Q: The target is a bacterial acylphosphatase, with the sequence MNAGVKIVVTGVVTGVGFRWFVMRTAEKLGVTGKVRNRFNGSVEIEAEGKRNALEALVGEVRIGPRMASIRGVNVEWVPYEGKFKNFDVAF

The starting nanobody is QVQLQESGGGLVQAGGSLRLSCAASGNTFGLNENGWYRQAPGKEREFVAGIFGDDTYYADSVKGRFTISRDNAKNTVYLQMNSLKPEDTAVYYCAAGDSGLQRDYWGQGTQVTVSS

A model of the two together, with the target as the first chain:
């Protein structure tokens, strides 16, 4: 079944390719959404897709790219809205 | 302060090619994430292509036709657009992210018009 998720990642997670890691992972898993850096140094992800694909995305986000140092991952499940056509890195 | 300036847009026939440039000036140290976006009339801005280090990323609609590249010596990012279609008509914007300052910068945009 389709679901939505909001993920906030904290730590040394900007400038390490985190947004692009997330995009490549989401593309592989067939989920849509967007990822952006926040001014407080966190990375924010909104994603939609099949629930099990989103759970896999969360798992990969907890690992992150090699250069990242993840302090925390906050996950909020939300209703599917169909608001994304693809997965983008947002600036 | 960073300034991004796009160039290379214009009018081209379907099937043709254009090369867009995005030149960065100012305090460009730390700009390590680059992207191209586009906005057609009446539509939302959409991702086209991105580059981080040696890795490149593309929207499905442009894969195989567009190529992003970066010349670090010139602080310039390029978008080579081949096999252009009328659906590629849009204002194209370049964006850059500064890992050290956690700021994103945008250019003013360059118009690309593809006629049939």
């Amino acid at each position: 079944m389709n679901a939505g998720v909001k993920i906030v990642v904290t730590g040394v997670v900007t400038g390490v390719g985190f947004r692009w890691f997330v995009m490549r992972t989401a593309e592989k898993l067939g989920v849509t959404g967007k990822v952006r850096n926040r001014f407080n140094g966190s990375v924010e992800i909104e994603a939609e897709g099949k629930r099990n694909a989103l759970e896999a995305l969360v798992g990969e986000v907890r690992i992150g790219p090699r250069m990242a140092s993840i302090r925390g991952v906050n996950v909020e499940w939300v209703p599917y809205e169909g608001k994304f056509k693809n997965f983008d890195v947002a600036f | 302060q960073v300034q991004l300036q796009e160039s290379g847009g214009g009018l081209v026939q379907a099937g043709g090619s254009l090369r867009l440039s995005c030149a960065a000036s100012g305090n460009t140290f730390g700009l390590n994430e680059n992207g191209w976006y586009r906005q057609a009339p009446g539509k939302e801005r959409e991702f086209v292509a991105g580059i981080f280090g040696d890795d490149t990323y593309y929207a499905d609609s442009v894969k195989g036709r567009f190529t992003i590249s970066r010349d670090n010596a010139k602080n310039t990012v390029y978008l080579q657009m081949n096999s252009l279609k009328p659906e590629d008509t849009a204002v194209y914007y370049c964006a850059a992210g500064d890992s050290g300052l956690q700021r994103d910068y945008w250019g003013q945009g360059t118009q690309v018009t593809v006629s049939s």

A: The structures and effects discussed here come from a prediction model, and real binding may differ.

Q: Numbering each chain sequentially, what does the nanobody mutation set N34→M/D55→Y/D104→S do?

A: D104, in CDR3, forms a salt bridge with target R19 and rests against target F91. N34 in CDR1 grazes target W20 and F91, and D55 in CDR2 grazes target R24. Computed binding goes down sharply, and no reliable pose emerges. Losing the acid beside R19 is a plausible cause, though the mutations cannot be separated.

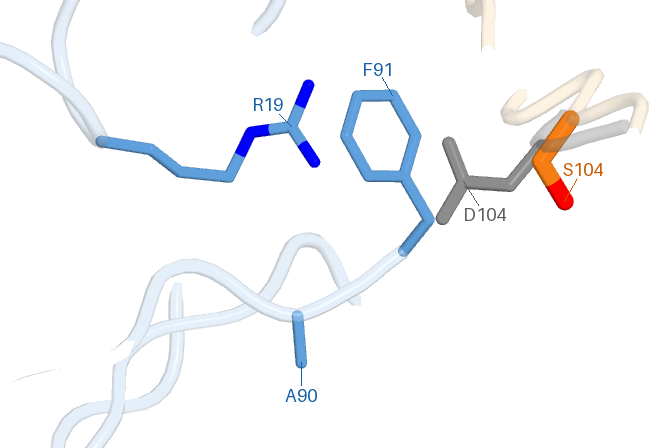
D104→S near target R19 and F91, with the old side chain gray, the new one orange and target residues blue. In every panel, a dashed line is a polar contact in that particular model; only those that persist from model to model count as bonds in the text.

Q: Back on the starting design, what about N32→Q?

A: This CDR1 asparagine only brushes target G15. The mutation is predicted to be deleterious, leaving the binding pose uncertain. Glutamine keeps the amide and adds just one carbon, and so faint a contact does not explain the loss.

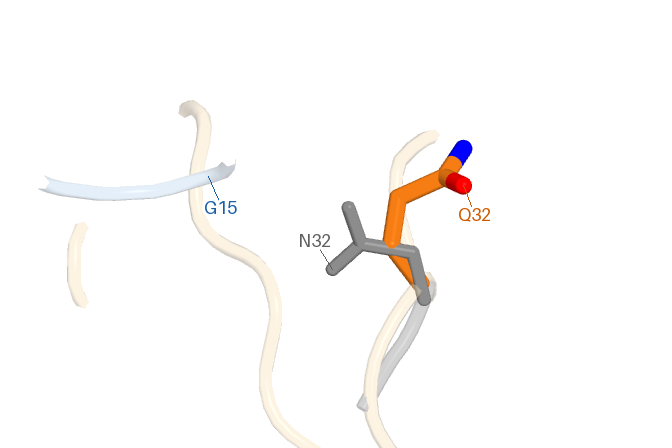
N32→Q beside target G15.

Q: And G97→S/Q102→E, both in CDR3?

A: G97 lies at the fringe of target R19 and F91, while Q102 hydrogen-bonds to target T14 and the backbone of target G41. The pair is predicted to bind worse, without a dependable pose. Glutamate cannot donate hydrogen bonds as glutamine does, which may matter here, but the serine could also contribute.

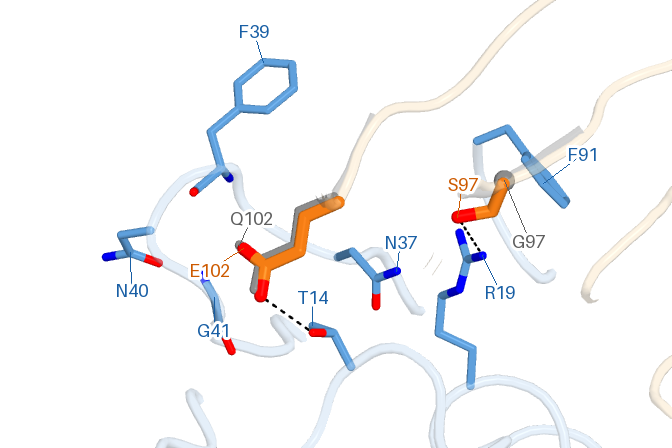
Q102→E/G97→S with target T14, R19 and G41.

Q: How does D55→Y/Q102→N fare?

A: D55 has only its light touch on target R24, whereas Q102 bonds to target T14 and G41. Computed binding goes down, and the model cannot place the nanobody with confidence. Asparagine may be too short to reach glutamine's partners, although the tyrosine's effect is mixed in.

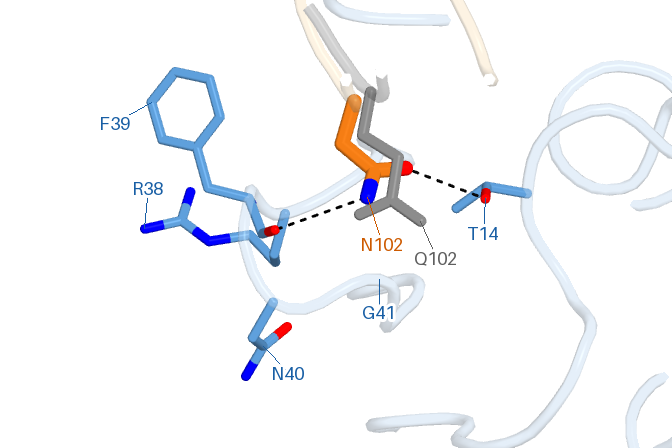
Q102→N near target T14 and G41.

Q: What happens with I51→F/A96→E/G97→R?

A: I51, in CDR2, has no lasting contact with the target. In CDR3, A96 skims target F91, and G97 skims target R19 and F91. This step is predicted to be strongly deleterious, and no clear pose remains. The new arginine might repel target R19, or the larger side chains might distort the loops.

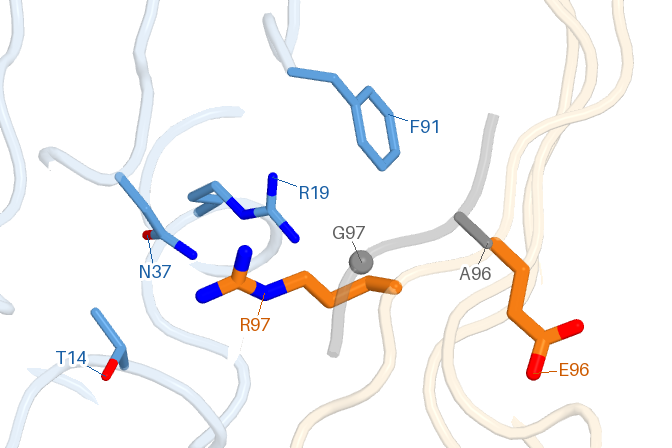
G97→R/A96→E near target R19 and F91.

Q: What does N34→D/D104→I do?

A: N34 sits loosely by target W20 and F91, and D104 pairs with target R19 while leaning on F91. The variant is predicted to bind much worse, with no trustworthy pose. Isoleucine cannot balance the arginine's charge, and an acid at 34 apparently does not compensate. As in the first step, though, both positions change together.

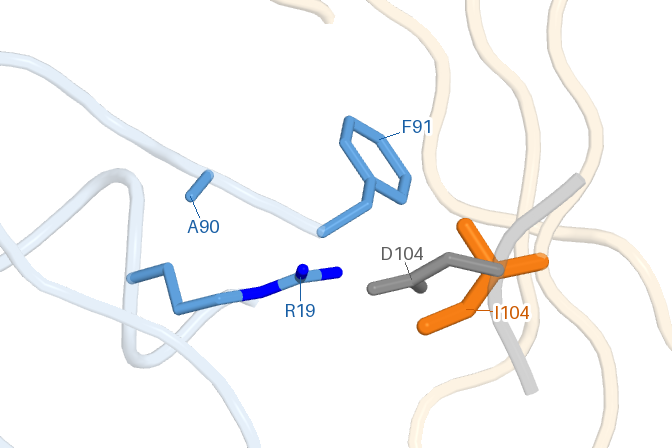
D104→I beside target R19 and F91.

Q: What about Y57→E/Y58→W in CDR2?

A: Y57 lies against W20, M23 and R24 on a target helix, and Y58 just reaches target E27. Computed binding falls steeply, and the pose is unresolved. A small charged side chain probably covers the tryptophan and methionine poorly compared with a ring, though the added bulk at 58 may share the blame.

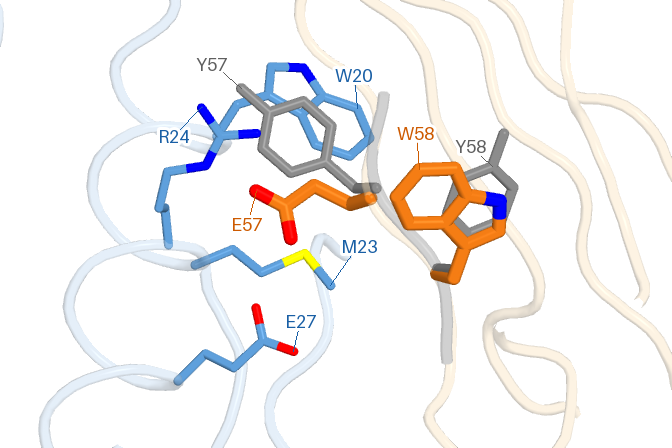
Y57→E/Y58→W laid onto the earlier design's pose, with target W20, M23, R24 and E27.

Q: And E33→Y alone?

A: E33, in CDR1, makes a salt bridge with target R19, hydrogen-bonds to target W20 and nestles against both W20 and F91. Replacing it is predicted to be highly deleterious, and no convincing pose is found. This single mutation suggests that the site needs glutamate's charge, its slimmer shape, or both.

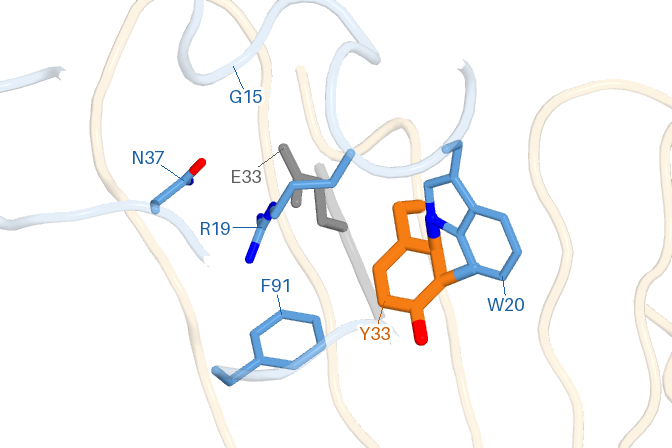
E33→Y among target R19, W20 and F91.

Q: How does D55→Y/G97→D/Q102→N turn out?

A: D55 is marginally in contact with target R24, as G97 is with target R19 and F91, while Q102 bonds to target T14 and G41. Computed binding goes far down, again without a reliable pose. The drop exceeds that for D55→Y/Q102→N, hinting that aspartate suits position 97 poorly despite the nearby arginine.

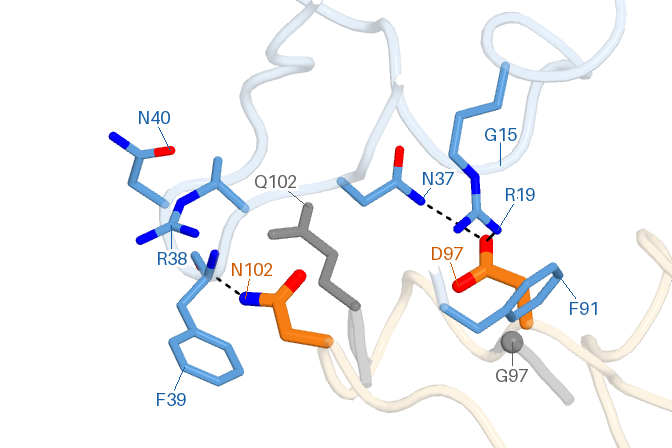
Q102→N/G97→D near target R19, N37 and F91.

Q: What is the effect of E33→K/Y57→A/G97→Y?

A: E33 pairs with target R19, Y57 covers target W20, M23 and R24, and G97 hardly meets the target. The combination is predicted to bind far worse, and its placement is uncertain. Lysine brings a like charge toward R19 and alanine strips away a ring. Either could mask whatever the tyrosine at 97 does.

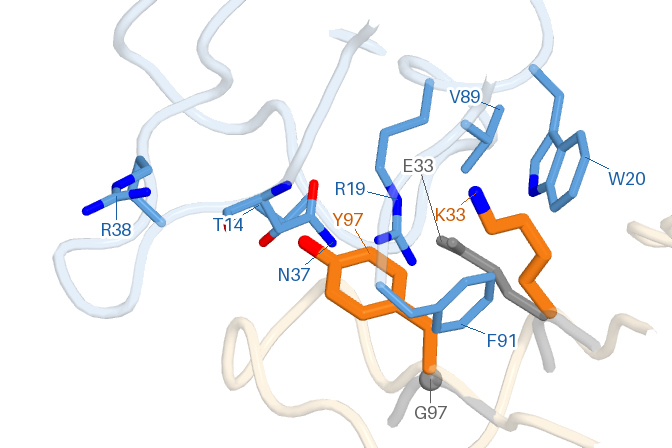
E33→K/G97→Y laid onto the earlier design's pose, with target R19, W20 and F91.

Q: What about F52→E/Y57→F/A96→Y?

A: In CDR2, F52 rests on target V16, G17 and W20, and Y57 on target W20, M23 and R24. A96 grazes target F91. The prediction is a large drop in binding, with no settled pose. A charge on the nonpolar patch under position 52 is one likely problem, but the other mutations are not tested alone.

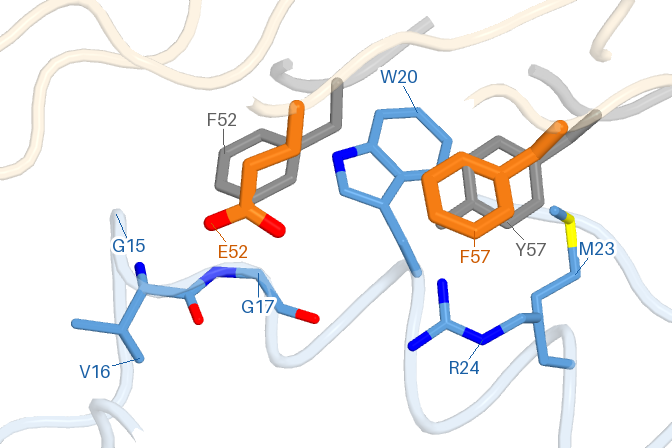
F52→E/Y57→F with target V16, G17, W20, M23 and R24.

Q: And G97→F alone?

A: The glycine has no side chain and scarcely reaches target R19 and F91. This mutation is predicted to be strongly beneficial, giving a new best design so far. F97 settles against target T14, G15, N37 and F91, apparently filling space that glycine leaves empty. Nanobody E33 gains a hydrogen bond to the backbone of target G15, while nanobody S99 leaves G15 and K63 loses its salt bridge with target E27.

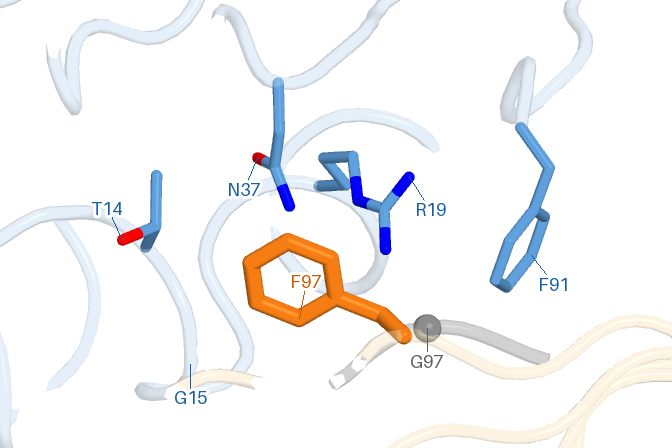
G97→F among target T14, G15, N37 and F91.

Q: With F97 kept, what does F29→S/N34→A/A95→E do?

A: F29, in CDR1, makes no steady target contact, N34 brushes target W20 and F91, and A95 in CDR3 sits against F91. Computed binding goes down heavily. E95 forms a salt bridge with target R19, but nanobody N32, E33 and Y37 lose hydrogen bonds to target G15, W20 and V89, respectively. The new charge pair may not repay the disturbance around it.

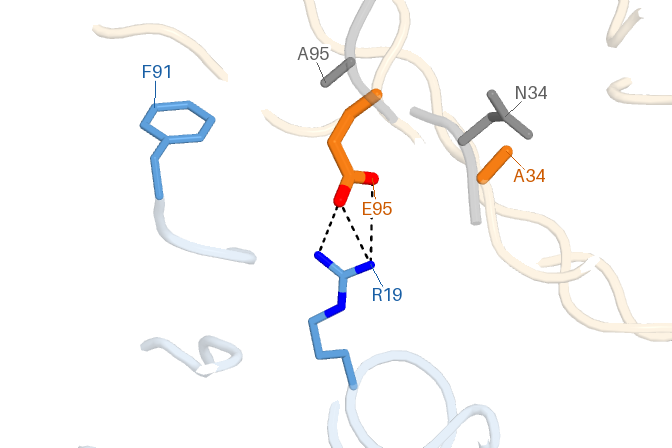
A95→E/N34→A near target R19 and F91.

Q: What if the same F97 design receives only F29→S/N34→A?

A: F29 is away from the interface, and N34 is at the edge of target W20 and F91. This version is predicted to bind better and becomes the best design so far. Neither new residue adds a firm contact. Nanobody E33 now presses on target W20, but it and N32 lose hydrogen bonds to target G15, so the contacts do not readily explain the gain. The comparison does single out A95→E as the harmful part of the previous step.

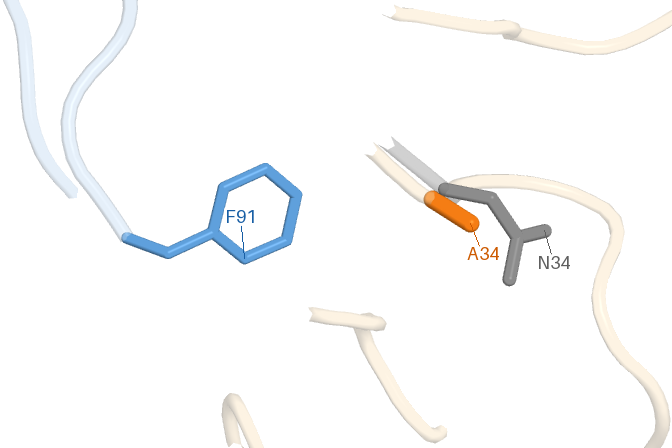
N34→A beside target F91.

Q: Building on that, how does G35→M/G50→I/F97→T fare?

A: G35 in CDR1 and G50 in CDR2 lightly touch target F91 and W20, respectively, and F97 lies on target T14 and G15. The step is predicted to be severely deleterious. M35 and I50 both contact target W20, and T97 hydrogen-bonds to target R19. However, the pose shifts, and nanobody F52 comes off W20, E33 loses its hydrogen bond there, and A95 leaves target F91. Crowding around W20 and the loss of the ring at 97 are both plausible causes.

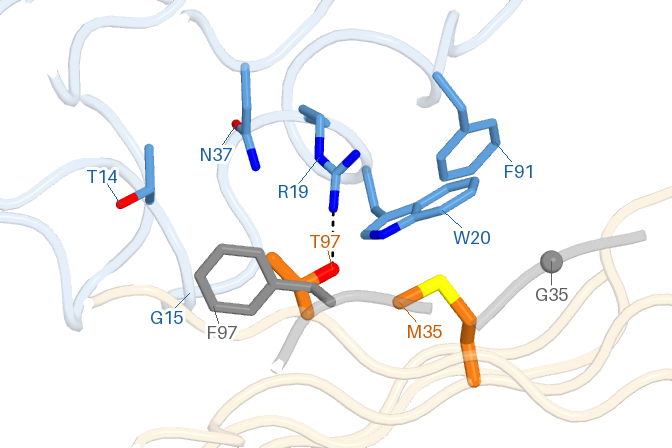
F97→T/G35→M with target T14, G15, R19, W20 and F91.

Q: Returning to the best design so far, what about F52→V/D54→G/A95→E?

A: F52 spans target G15, V16, G17 and W20, D54 in CDR2 has no persistent contact, and A95 rests on target F91. Computed binding goes up, and all three mutations are carried forward. In a shifted pose, V52 meets target V16, W20 and M67, and G54 grazes target R66. E95 pairs with target R19 while staying against F91. Nanobody E33 now hydrogen-bonds to the backbone of target G17, and Y37 to target W20. Since A95→E is predicted to hurt earlier, the smaller CDR2 residues may permit a pose that accommodates it, but no single mutation can be credited.

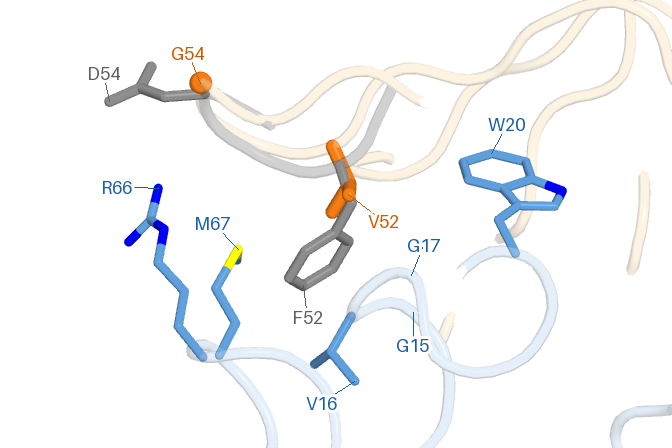
F52→V/D54→G with target V16, W20, R66 and M67, the old binder laid onto the new pose.

Q: From there, what does E33→D/G35→H/D55→G do?

A: E33 pairs with target R19, bonds to the G17 backbone and lies against G15 and W20. G35 skims target W20, and D55 now has a salt bridge with target R66. The variant is predicted to bind much worse, with no credible pose. Aspartate may fall short of glutamate's partners, histidine may crowd W20, and glycine gives up the charge pair with R66.

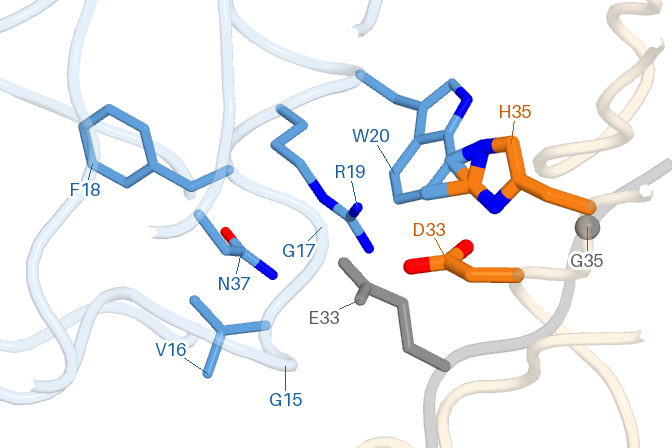
E33→D/G35→H near target G15, G17, R19 and W20.

Q: Which design comes out best overall?

A: The one carrying F29→S/N34→A/F52→V/D54→G/A95→E/G97→F, which has a confidently modelled interface and is predicted to bind far better than the start.

Its sequence is QVQLQESGGGLVQAGGSLRLSCAASGNTSGLNEAGWYRQAPGKEREFVAGIVGGDTYYADSVKGRFTISRDNAKNTVYLQMNSLKPEDTAVYYCEAFDSGLQRDYWGQGTQVTVSS

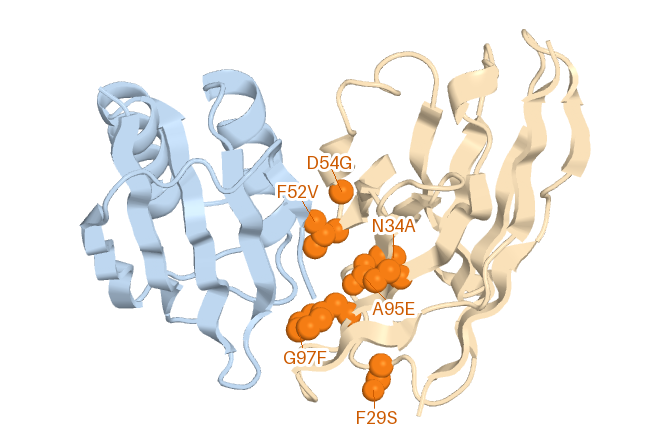
The final complex, with the target pale blue, the nanobody pale orange and side chains that differ from the start as orange spheres.

Q: What does this target want from a binder?

A: The predictions favor acids around target R19, supplied by nanobody E33, D104 and, in the final pose, E95. They also favor nonpolar cover for target W20 and F91. Nanobody V52, Y57 and framework F47 meet W20, framework W106 meets F91, and framework Y37 touches both.

The clearest predicted gain comes from phenylalanine at nanobody position 97, against target T14, G15 and N37. At the edges, the modelled interface uses nanobody Q102 to hydrogen-bond with target T14 and D55 to pair with target R66.

The predictions disfavor tyrosine at nanobody position 33 and glutamine at 32. On weaker evidence from combined mutations, they also argue against removing D104 or Q102, placing charges at 52, 57 or 97, and enlarging G35 or G50. An extra salt bridge is not enough in itself, since E95 appears in a favored design only alongside the smaller CDR2 residues.